# Nanobody design against an L7Ae family ribosomal protein

The target is a ribosomal protein of the L7Ae family from Heliobacteriaceae, or possibly one domain of it.

Target sequence: MVTDKVHGLLGLARRAGKIAAGDSAVEANLKKQKVFLLLFTEDASAGVVQKYSHWCGDLGIPTVTYGQKEVIGQAIGLSPRTLVAVLDEGFAKAIHKAVHETTAESGQILRR

Starting nanobody: EVQLVESGGGLVQAGGSLRLSCVASGIISSNSRRAWYRQPPGNERDWVATIQGRLILYADSVKGRFTVSRDNAKNTLYLQMNSLEPEDTATYYCWDSSNKIWGQGTLVTVSS

This is the structural model for those sequences.
């Protein structure tokens, strides 16, 4: 793909200072209630997904699953990351929409 | 097994309003992505609106006219539709991502 909309939006959010990536940074920002969207990669461990999905559910923070750790890390200018928090509501809405436009249009909403 | 049942559809004149309800028969995760879709006669299913946690999104064609909301105590997802246009005529379906289920649909017909 020449351009992936989700990767592009993540890159813009990172340059705007609106990304926290990795366990420690995400935990800190969840505790400070700065997270508007949490992204897991498809290759995140079940334990990581369960822990953060429960936490986000308690806080009303939407979660999405998208991409692979190497590619997501590259999109935000970091080493591989399985866990990415979006710290801005506008970016969170745009990224969420982009993730589900791809899935919904293909019928992949039915996938876990 | 959770089931979704839509109601509130019917015939309405252009400019009118309707409120659709989607009642769930069982447990839906508090952070499930829930959505409204519509299928105009003879056309493909189109996304209308999404709610997940505190995040709410609308298709451009309905933004400002439609409002999605939910009442967790009643296991109900709502779609308030104002300023209806003939182009809004469709069967409206609700979707729940945590259970991966669709409702059976409710028909909305908007006459000019």
């Amino acid at each position: 793909m020449v351009t992936d909309k989700v990767h592009g939006l993540l890159g813009l959010a990172r340059r705007a200072g609106k990304i926290a990536a990795g366990d420690s940074a995400v935990e800190a920002n969840l505790k400070k209630q700065k997270v508007f969207l949490l992204l897991f990669t498809e290759d995140a461990s079940a334990g990581v997904v369960q822990k953060y999905s429960h936490w986000c559910g308690d806080l009303g923070i939407p979660t999405v699953t998208y991409g692979q750790k190497e590619v997501i890390g590259q999109a935000i200018g970091l080493s591989p990351r399985t866990l990415v928090a979006v710290l801005d509501e506008g970016f969170a809405k745009a990224i969420h929409k982009a993730v589900h436009e791809t899935t919904a249009e293909s019928g992949q909403i039915l996938r876990r | 097994e959770v089931q979704l049942v839509e109601s509130g559809g019917g015939l309405v004149q252009a400019g009118g309003s309707l409120r659709l309800s989607c009642v769930a028969s069982g447990i839906i995760s508090s952070n499930s992505r829930r959505a409204w879709y519509r299928q105009p006669p003879g056309n493909e299913r189109d996304w209308v609106a999404t709610i997940q946690g505190r995040l709410i999104l609308y298709a451009d064609s309905v933004k400002g006219r439609f409002t999605v909301s939910r009442d967790n105590a009643k296991n109900t997802l709502y779609l308030q539709m104002n300023s209806l246009e003939p182009e809004d005529t469709a069967t409206y379906y609700c979707w729940d991502s945590s259970n991966k289920i669709w409702g059976q649909g409710t028909l909305v017909t908007v006459s000019s």

The site on the target runs from a helix end (Gly57 to Leu59) through a loop (Gly60 to Pro62) into a strand (Thr63 to Thr65), and includes a helical face bearing Lys93, His96, Lys97 and His100. Numbering is sequential along each chain and follows no antibody scheme.

All structures and effects here are computed predictions, unconfirmed by experiment. Each mutant is compared with the parent sequence, the best design so far, and its replacements are carried forward only if it improves on that parent.

## 1. Q52N

Gln52, in the binder's CDR2, rests against target Pro62 and hydrogen bonds to His96 and the Thr63 backbone. Shortening it to asparagine is predicted to be very harmful. The mutant has no reliable placement on the target, perhaps because the shorter amide cannot reach the same partners from this loop position.

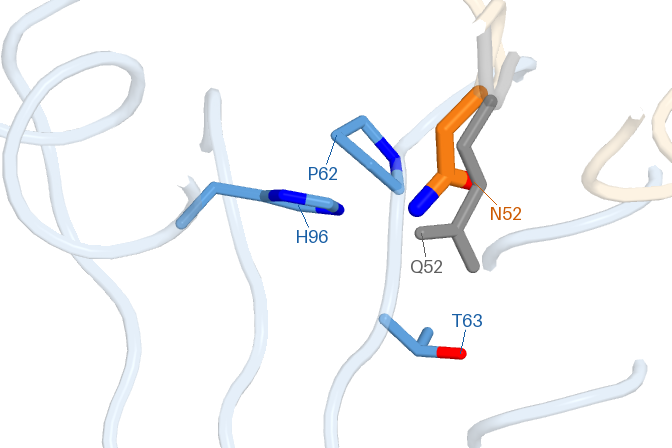
Q52N, with the old side chain in gray, the new one in orange, and target Pro62, Thr63 and His96 in blue. Here and below, any dashes link polar atoms that lie close in one sampled model; a bond that most other predictions lack is treated as absent in the text.

## 2. S29L

Binder Ser29, in CDR1, makes no consistent contact with the target. Leucine here is predicted to be strongly harmful, and the binding pose becomes uncertain. Direct contacts do not explain the loss.

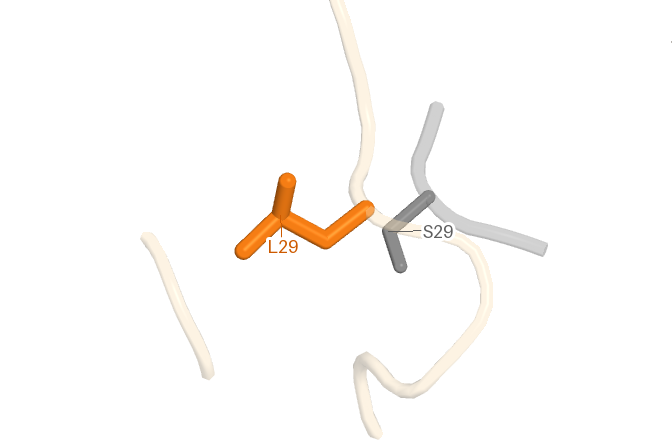
S29L, with no target residue near enough to draw.

## 3. R54Y, I56P and L57S

In CDR2, binder Arg54 lies against target Gly60, with a hydrogen bond between their backbones. Binder Ile56 grazes target Lys93, while binder Leu57 sits on target Lys93, His96 and Lys97. Together the replacements are predicted to be very harmful, leaving no dependable pose. Proline may distort the loop and serine gives up nonpolar surface, but their effects cannot be separated from that of the tyrosine.

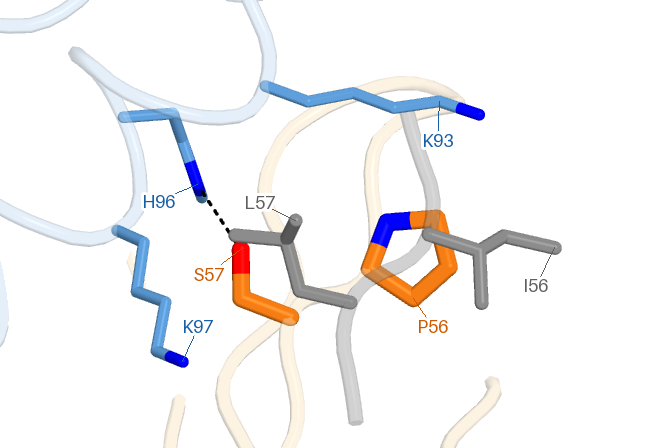
L57S and I56P beside target Lys93, His96 and Lys97.

## 4. S30R

Binder Ser30, in CDR1, only brushes target Gly57. Arginine is predicted to be very helpful, and S30R enters the parent sequence. The new side chain lies against target Asp58 and forms a salt bridge with it, while binder Arg54 gains a hydrogen bond to the target's Leu59 backbone. A long, positive side chain probably anchors this edge of the interface by reaching a carboxylate that serine cannot.

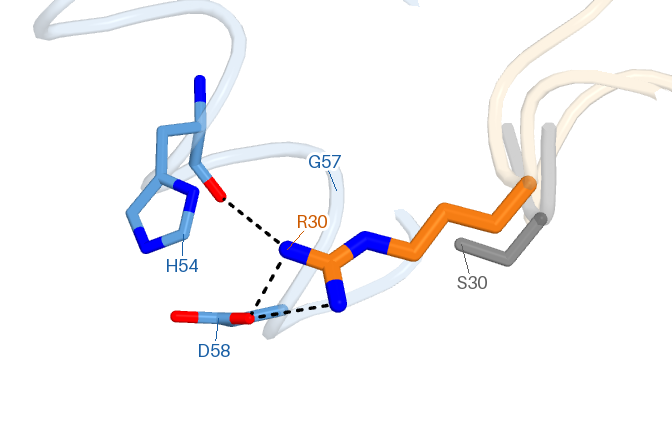
S30R with target His54, Gly57 and Asp58.

## 5. S29L

With Arg30 now beside it, binder Ser29 still has no regular partner on the target. The replacement is again predicted to be very harmful, with no settled pose. Since this happens with both parents, leucine may be disturbing the shape of CDR1 itself.

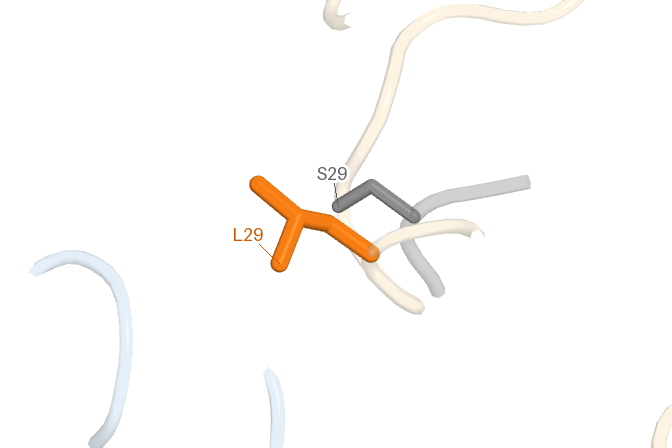
S29L, with no target residue within drawing range.

## 6. Q52N

In the Arg30 parent, binder Gln52 retains its contacts with target Pro62, His96 and the Thr63 backbone. Asparagine is predicted to be severely harmful here too. The complex cannot be modelled with confidence, so the added salt bridge apparently does not compensate for the shorter side chain.

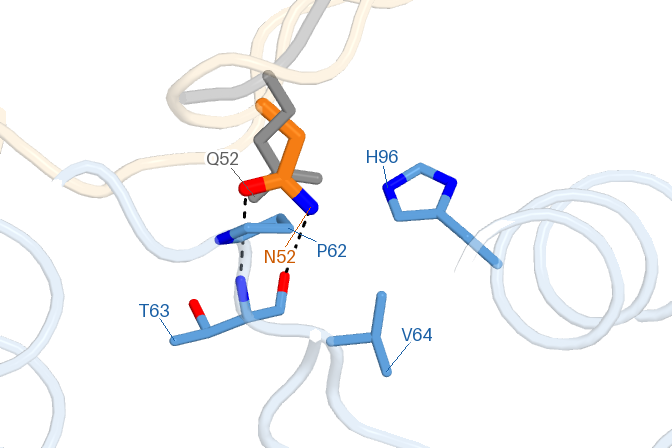
Q52N near target Pro62, Thr63, Val64 and His96.

## 7. L55T

Binder Leu55, in CDR2, nestles among target Pro62, Lys93 and His96. Threonine is predicted to be very harmful and yields no trustworthy pose. Being shorter, branched near the backbone and partly polar, it probably cannot fill the space between the target's loop and helix as leucine does.

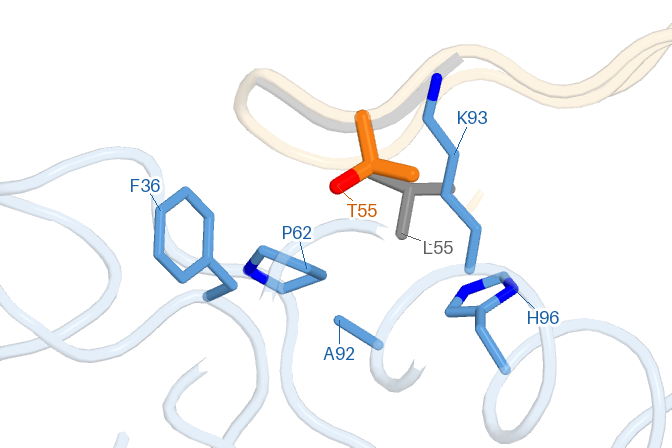
L55T laid onto the parent's pose, with target Phe36, Pro62, Ala92, Lys93 and His96.

## 8. R33Y

Binder Arg33, in CDR1, lies against target His96 and His100, hydrogen bonds to the latter and forms a salt bridge with Glu105. This mutant is predicted to be strongly harmful.

The pose shifts, with the tyrosine touching target Val64, His96 and His100 and hydrogen bonding to Thr103. The salt bridge disappears, as do the hydrogen bonds from binder Tyr37 to target Glu105 and from binder Arg54 to target Leu59. In this parent, the new contacts seem not to repay those losses.

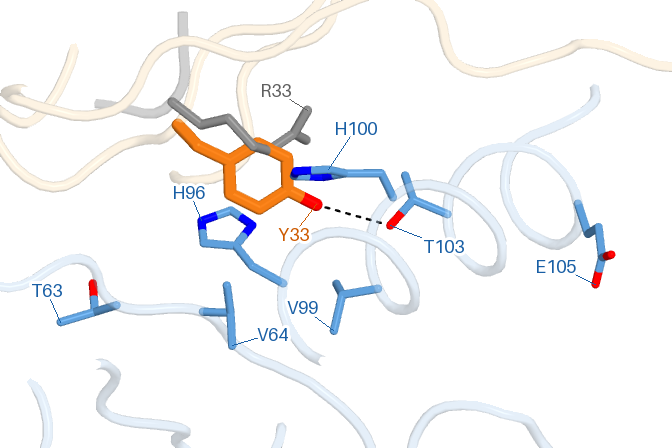
R33Y among target Val64, His96, His100, Thr103 and Glu105.

## 9. R54K, L55A and L57I

Binder Arg54 bonds to the target backbone at Leu59 and Gly60, while binder Leu55 and Leu57 together cover target Pro62, Lys93, His96 and Lys97. The combination is predicted to be very harmful, and no clear pose emerges. Shrinking Leu55 could be enough, given the threonine result, although the two conservative replacements may also contribute.

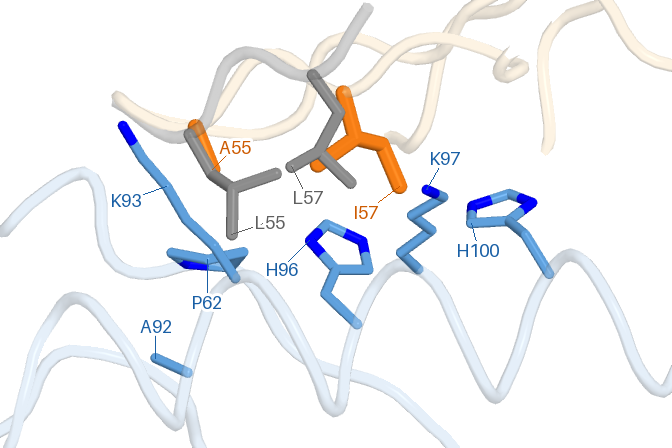
L57I and L55A with target Pro62, Lys93, His96 and Lys97.

## 10. R30Y, R33Q and G53R

Binder Arg30 and Arg33 pair with target Asp58 and Glu105 respectively, and binder Gly53, in CDR2, lightly touches target Gly60. Changing all three is predicted to be severely harmful. The nanobody's placement becomes uncertain, possibly because the salt bridges are removed, or because arginine crowds the place of a glycine.

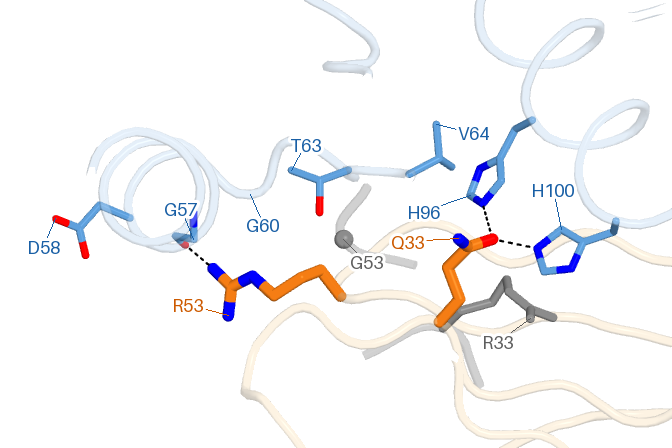
R33Q and G53R with target Asp58, Gly60, His96 and His100.

## 11. R30Y

Here only binder Arg30, the partner of target Asp58, is replaced. Tyrosine is predicted to be very harmful, with no reliable pose. It is large but uncharged, and both it and serine fare much worse than arginine, which suggests that charge matters more than bulk at this position.

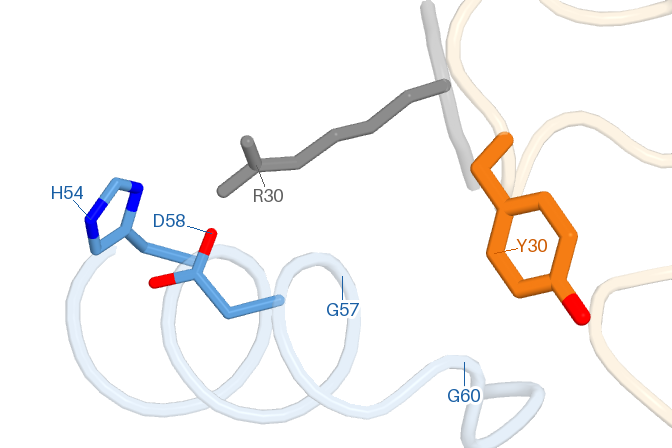
R30Y beside target His54, Gly57, Asp58 and Gly60.

## 12. R54I, L55F and L57M

Binder Arg54 holds the target backbone around Gly60, and the two binder leucines lie across target Pro62 and the His96 helix. These replacements are predicted to be strongly harmful, leaving the pose unresolved. All the new side chains are nonpolar, so hydrophobic character alone appears insufficient in CDR2, though no single replacement can be blamed.

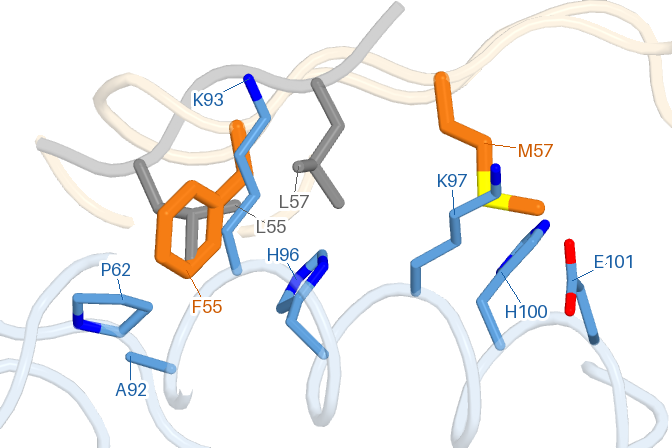
L55F and L57M against target Pro62, Lys93, His96, Lys97 and His100.

## 13. S32G, R33Y and Q52N

Binder Ser32, in CDR1, has no stable target contact. Binder Arg33 engages target His96, His100 and Glu105, and binder Gln52 meets target Pro62, Thr63 and His96. The mutant is predicted to be helpful, and all three replacements join S30R in the parent sequence.

The nanobody shifts, and the backbone of its Gly32 hydrogen bonds to target Thr63. Its Tyr33 rests on target Val64, His96 and His100, while its Asn52 keeps the glutamine's contacts and also packs against target His96. Binder Tyr37 and Trp95 let go of target Glu105, with Tyr37 bonding to target His100 instead.

R33Y and Q52N are each predicted to be very harmful alone in the same parent, so their effects depend on context. Glycine may let CDR1 settle into a pose that suits both, but no mutant isolates its role.

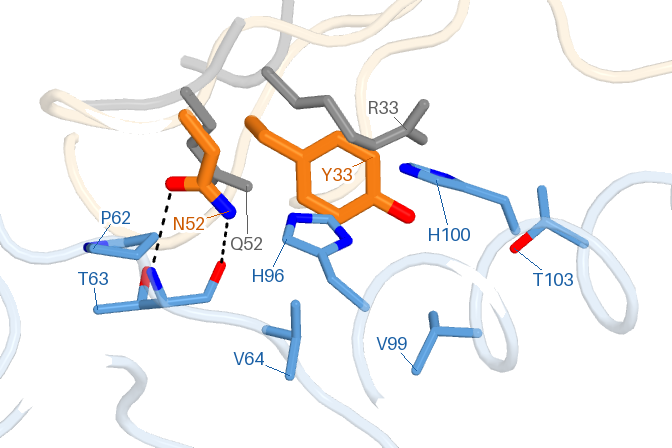
R33Y and Q52N with target Pro62, Thr63, Val64, His96 and His100.

## 14. S97G

Binder Ser97, in CDR3, makes no lasting contact with the target. Glycine is predicted to be helpful, and S97G is added to the parent sequence.

The glycine has no steady partner either. Elsewhere, binder Asn31 leaves target Val49 to touch Gly57 and bond to its backbone, and binder Glu44 meets target Gln108. Binder Gly32 loses its bond to target Thr63, and binder Tyr33 its contact with target His100. The benefit seems indirect, perhaps arising from greater backbone freedom in CDR3.

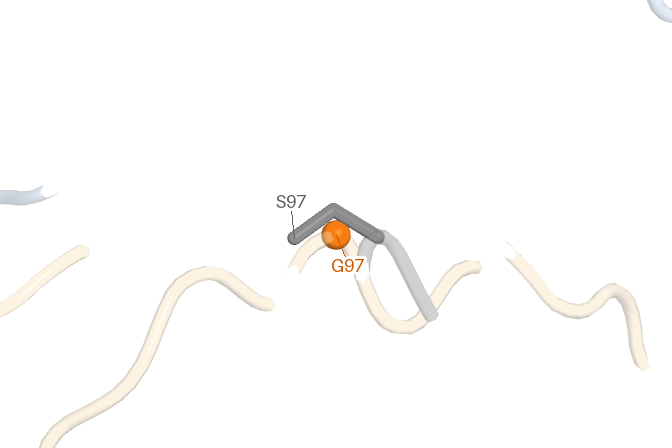
S97G, with no target residue close enough to show.

## 15. N52H

Binder Asn52 sits against target Pro62 and His96, hydrogen bonding to His96 and the Thr63 backbone. Histidine is predicted to be very harmful. It keeps the Pro62 and His96 contacts but loses the bond to Thr63, and the pose shifts, taking binder Tyr33 off target Val64. The ring is probably a poor fit where an amide can bond to the target's strand.

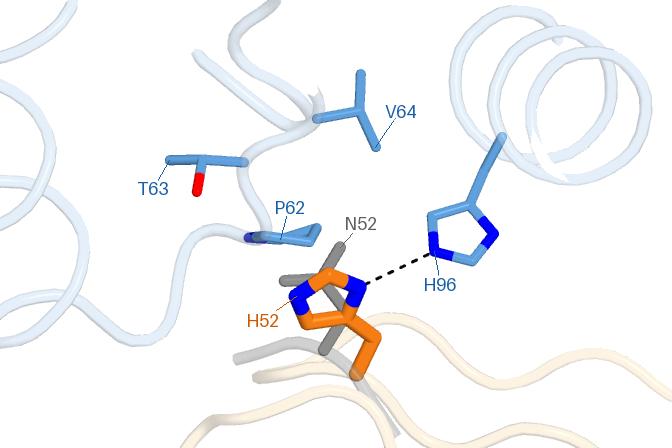
N52H with target Pro62, Thr63, Val64 and His96.

## 16. N52D

Binder Asn52, which links target Thr63 and His96 beside Pro62, becomes the similarly shaped aspartate. The replacement is predicted to be strongly harmful. The same contacts persist at this position, so they do not explain the result, although binder Asn31 and Leu57 lose their packing on target Gly57 and Lys97 respectively. Partly burying a negative charge, with no amide to donate a hydrogen bond, may be the cost.

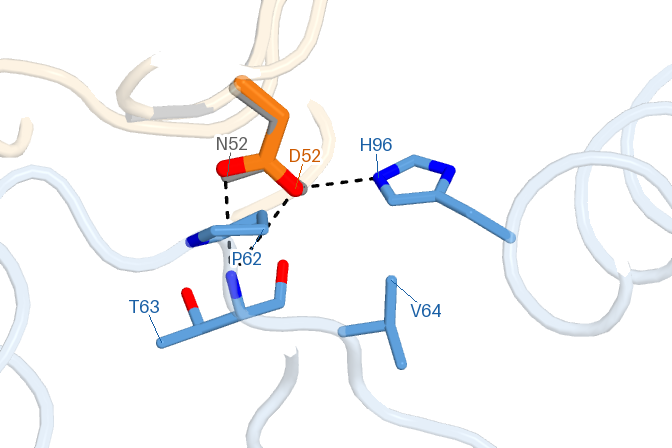
N52D beside target Pro62, Thr63, Val64 and His96.

## 17. Y33S

Binder Tyr33 lies against target Val64 and His96. Reducing it to serine is predicted to be very harmful. Serine only skims target Thr63, His96 and His100, and among other rearrangements binder Lys100 loses its bond to the target's Thr65 backbone. The small side chain probably leaves a gap where the ring sits in the parent.

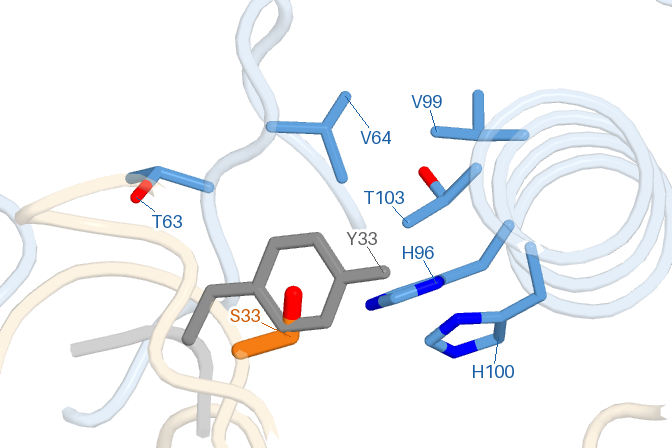
Y33S with target Thr63, Val64, His96 and His100.

## The final design

The best design is mutant 14, which carries S30R, S32G, R33Y, Q52N and S97G. Together these are predicted to be very helpful relative to the starting nanobody, and the interface is modelled with confidence.

Final sequence: EVQLVESGGGLVQAGGSLRLSCVASGIISRNGYRAWYRQPPGNERDWVATINGRLILYADSVKGRFTVSRDNAKNTLYLQMNSLEPEDTATYYCWDGSNKIWGQGTLVTVSS

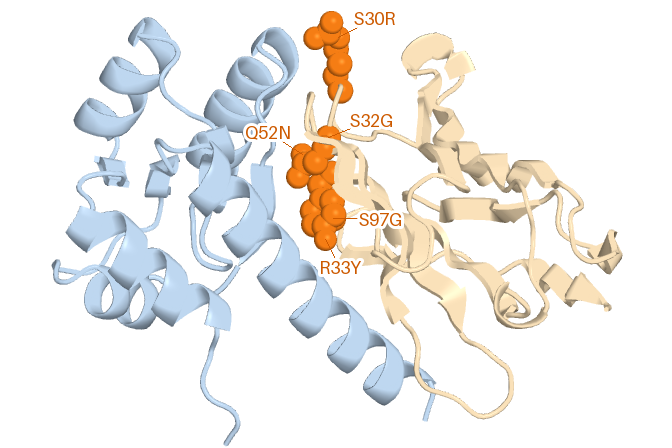
The whole final complex, with the target in pale blue, the binder in pale orange and the side chains that differ from the start as orange spheres.

## What this target wants from a binder

The predictions favor arginine at binder position 30, opposite target Asp58, and a neutral amide at binder position 52, bridging the target's Thr63 backbone and His96. Binder position 33 appears to need a large side chain against target His96. The last two choices are coupled: Arg33 and Gln52 suit the binder with Ser32, whereas Tyr33 and Asn52 are favored as a set with Gly32. Glycine is also preferred to serine at binder position 97.

In CDR2, the predictions favor keeping Leu55 between target Pro62 and the His96 helix. Binder Arg54 on the target's loop and binder Leu57 on that helix also look worth keeping, though they are only changed in groups. The modelled interface extends through binder Tyr37, Trp47, Trp95 and Trp102 along the target from His100 to Gly107, and binder Lys100 pairs with target Glu42, but these positions are untested.

The changes to avoid in the binder, according to the predictions, are leucine at 29, loss of the positive charge at 30, serine at 33, histidine or aspartate at 52, a smaller polar residue at 55, and either R33Y or Q52N on its own.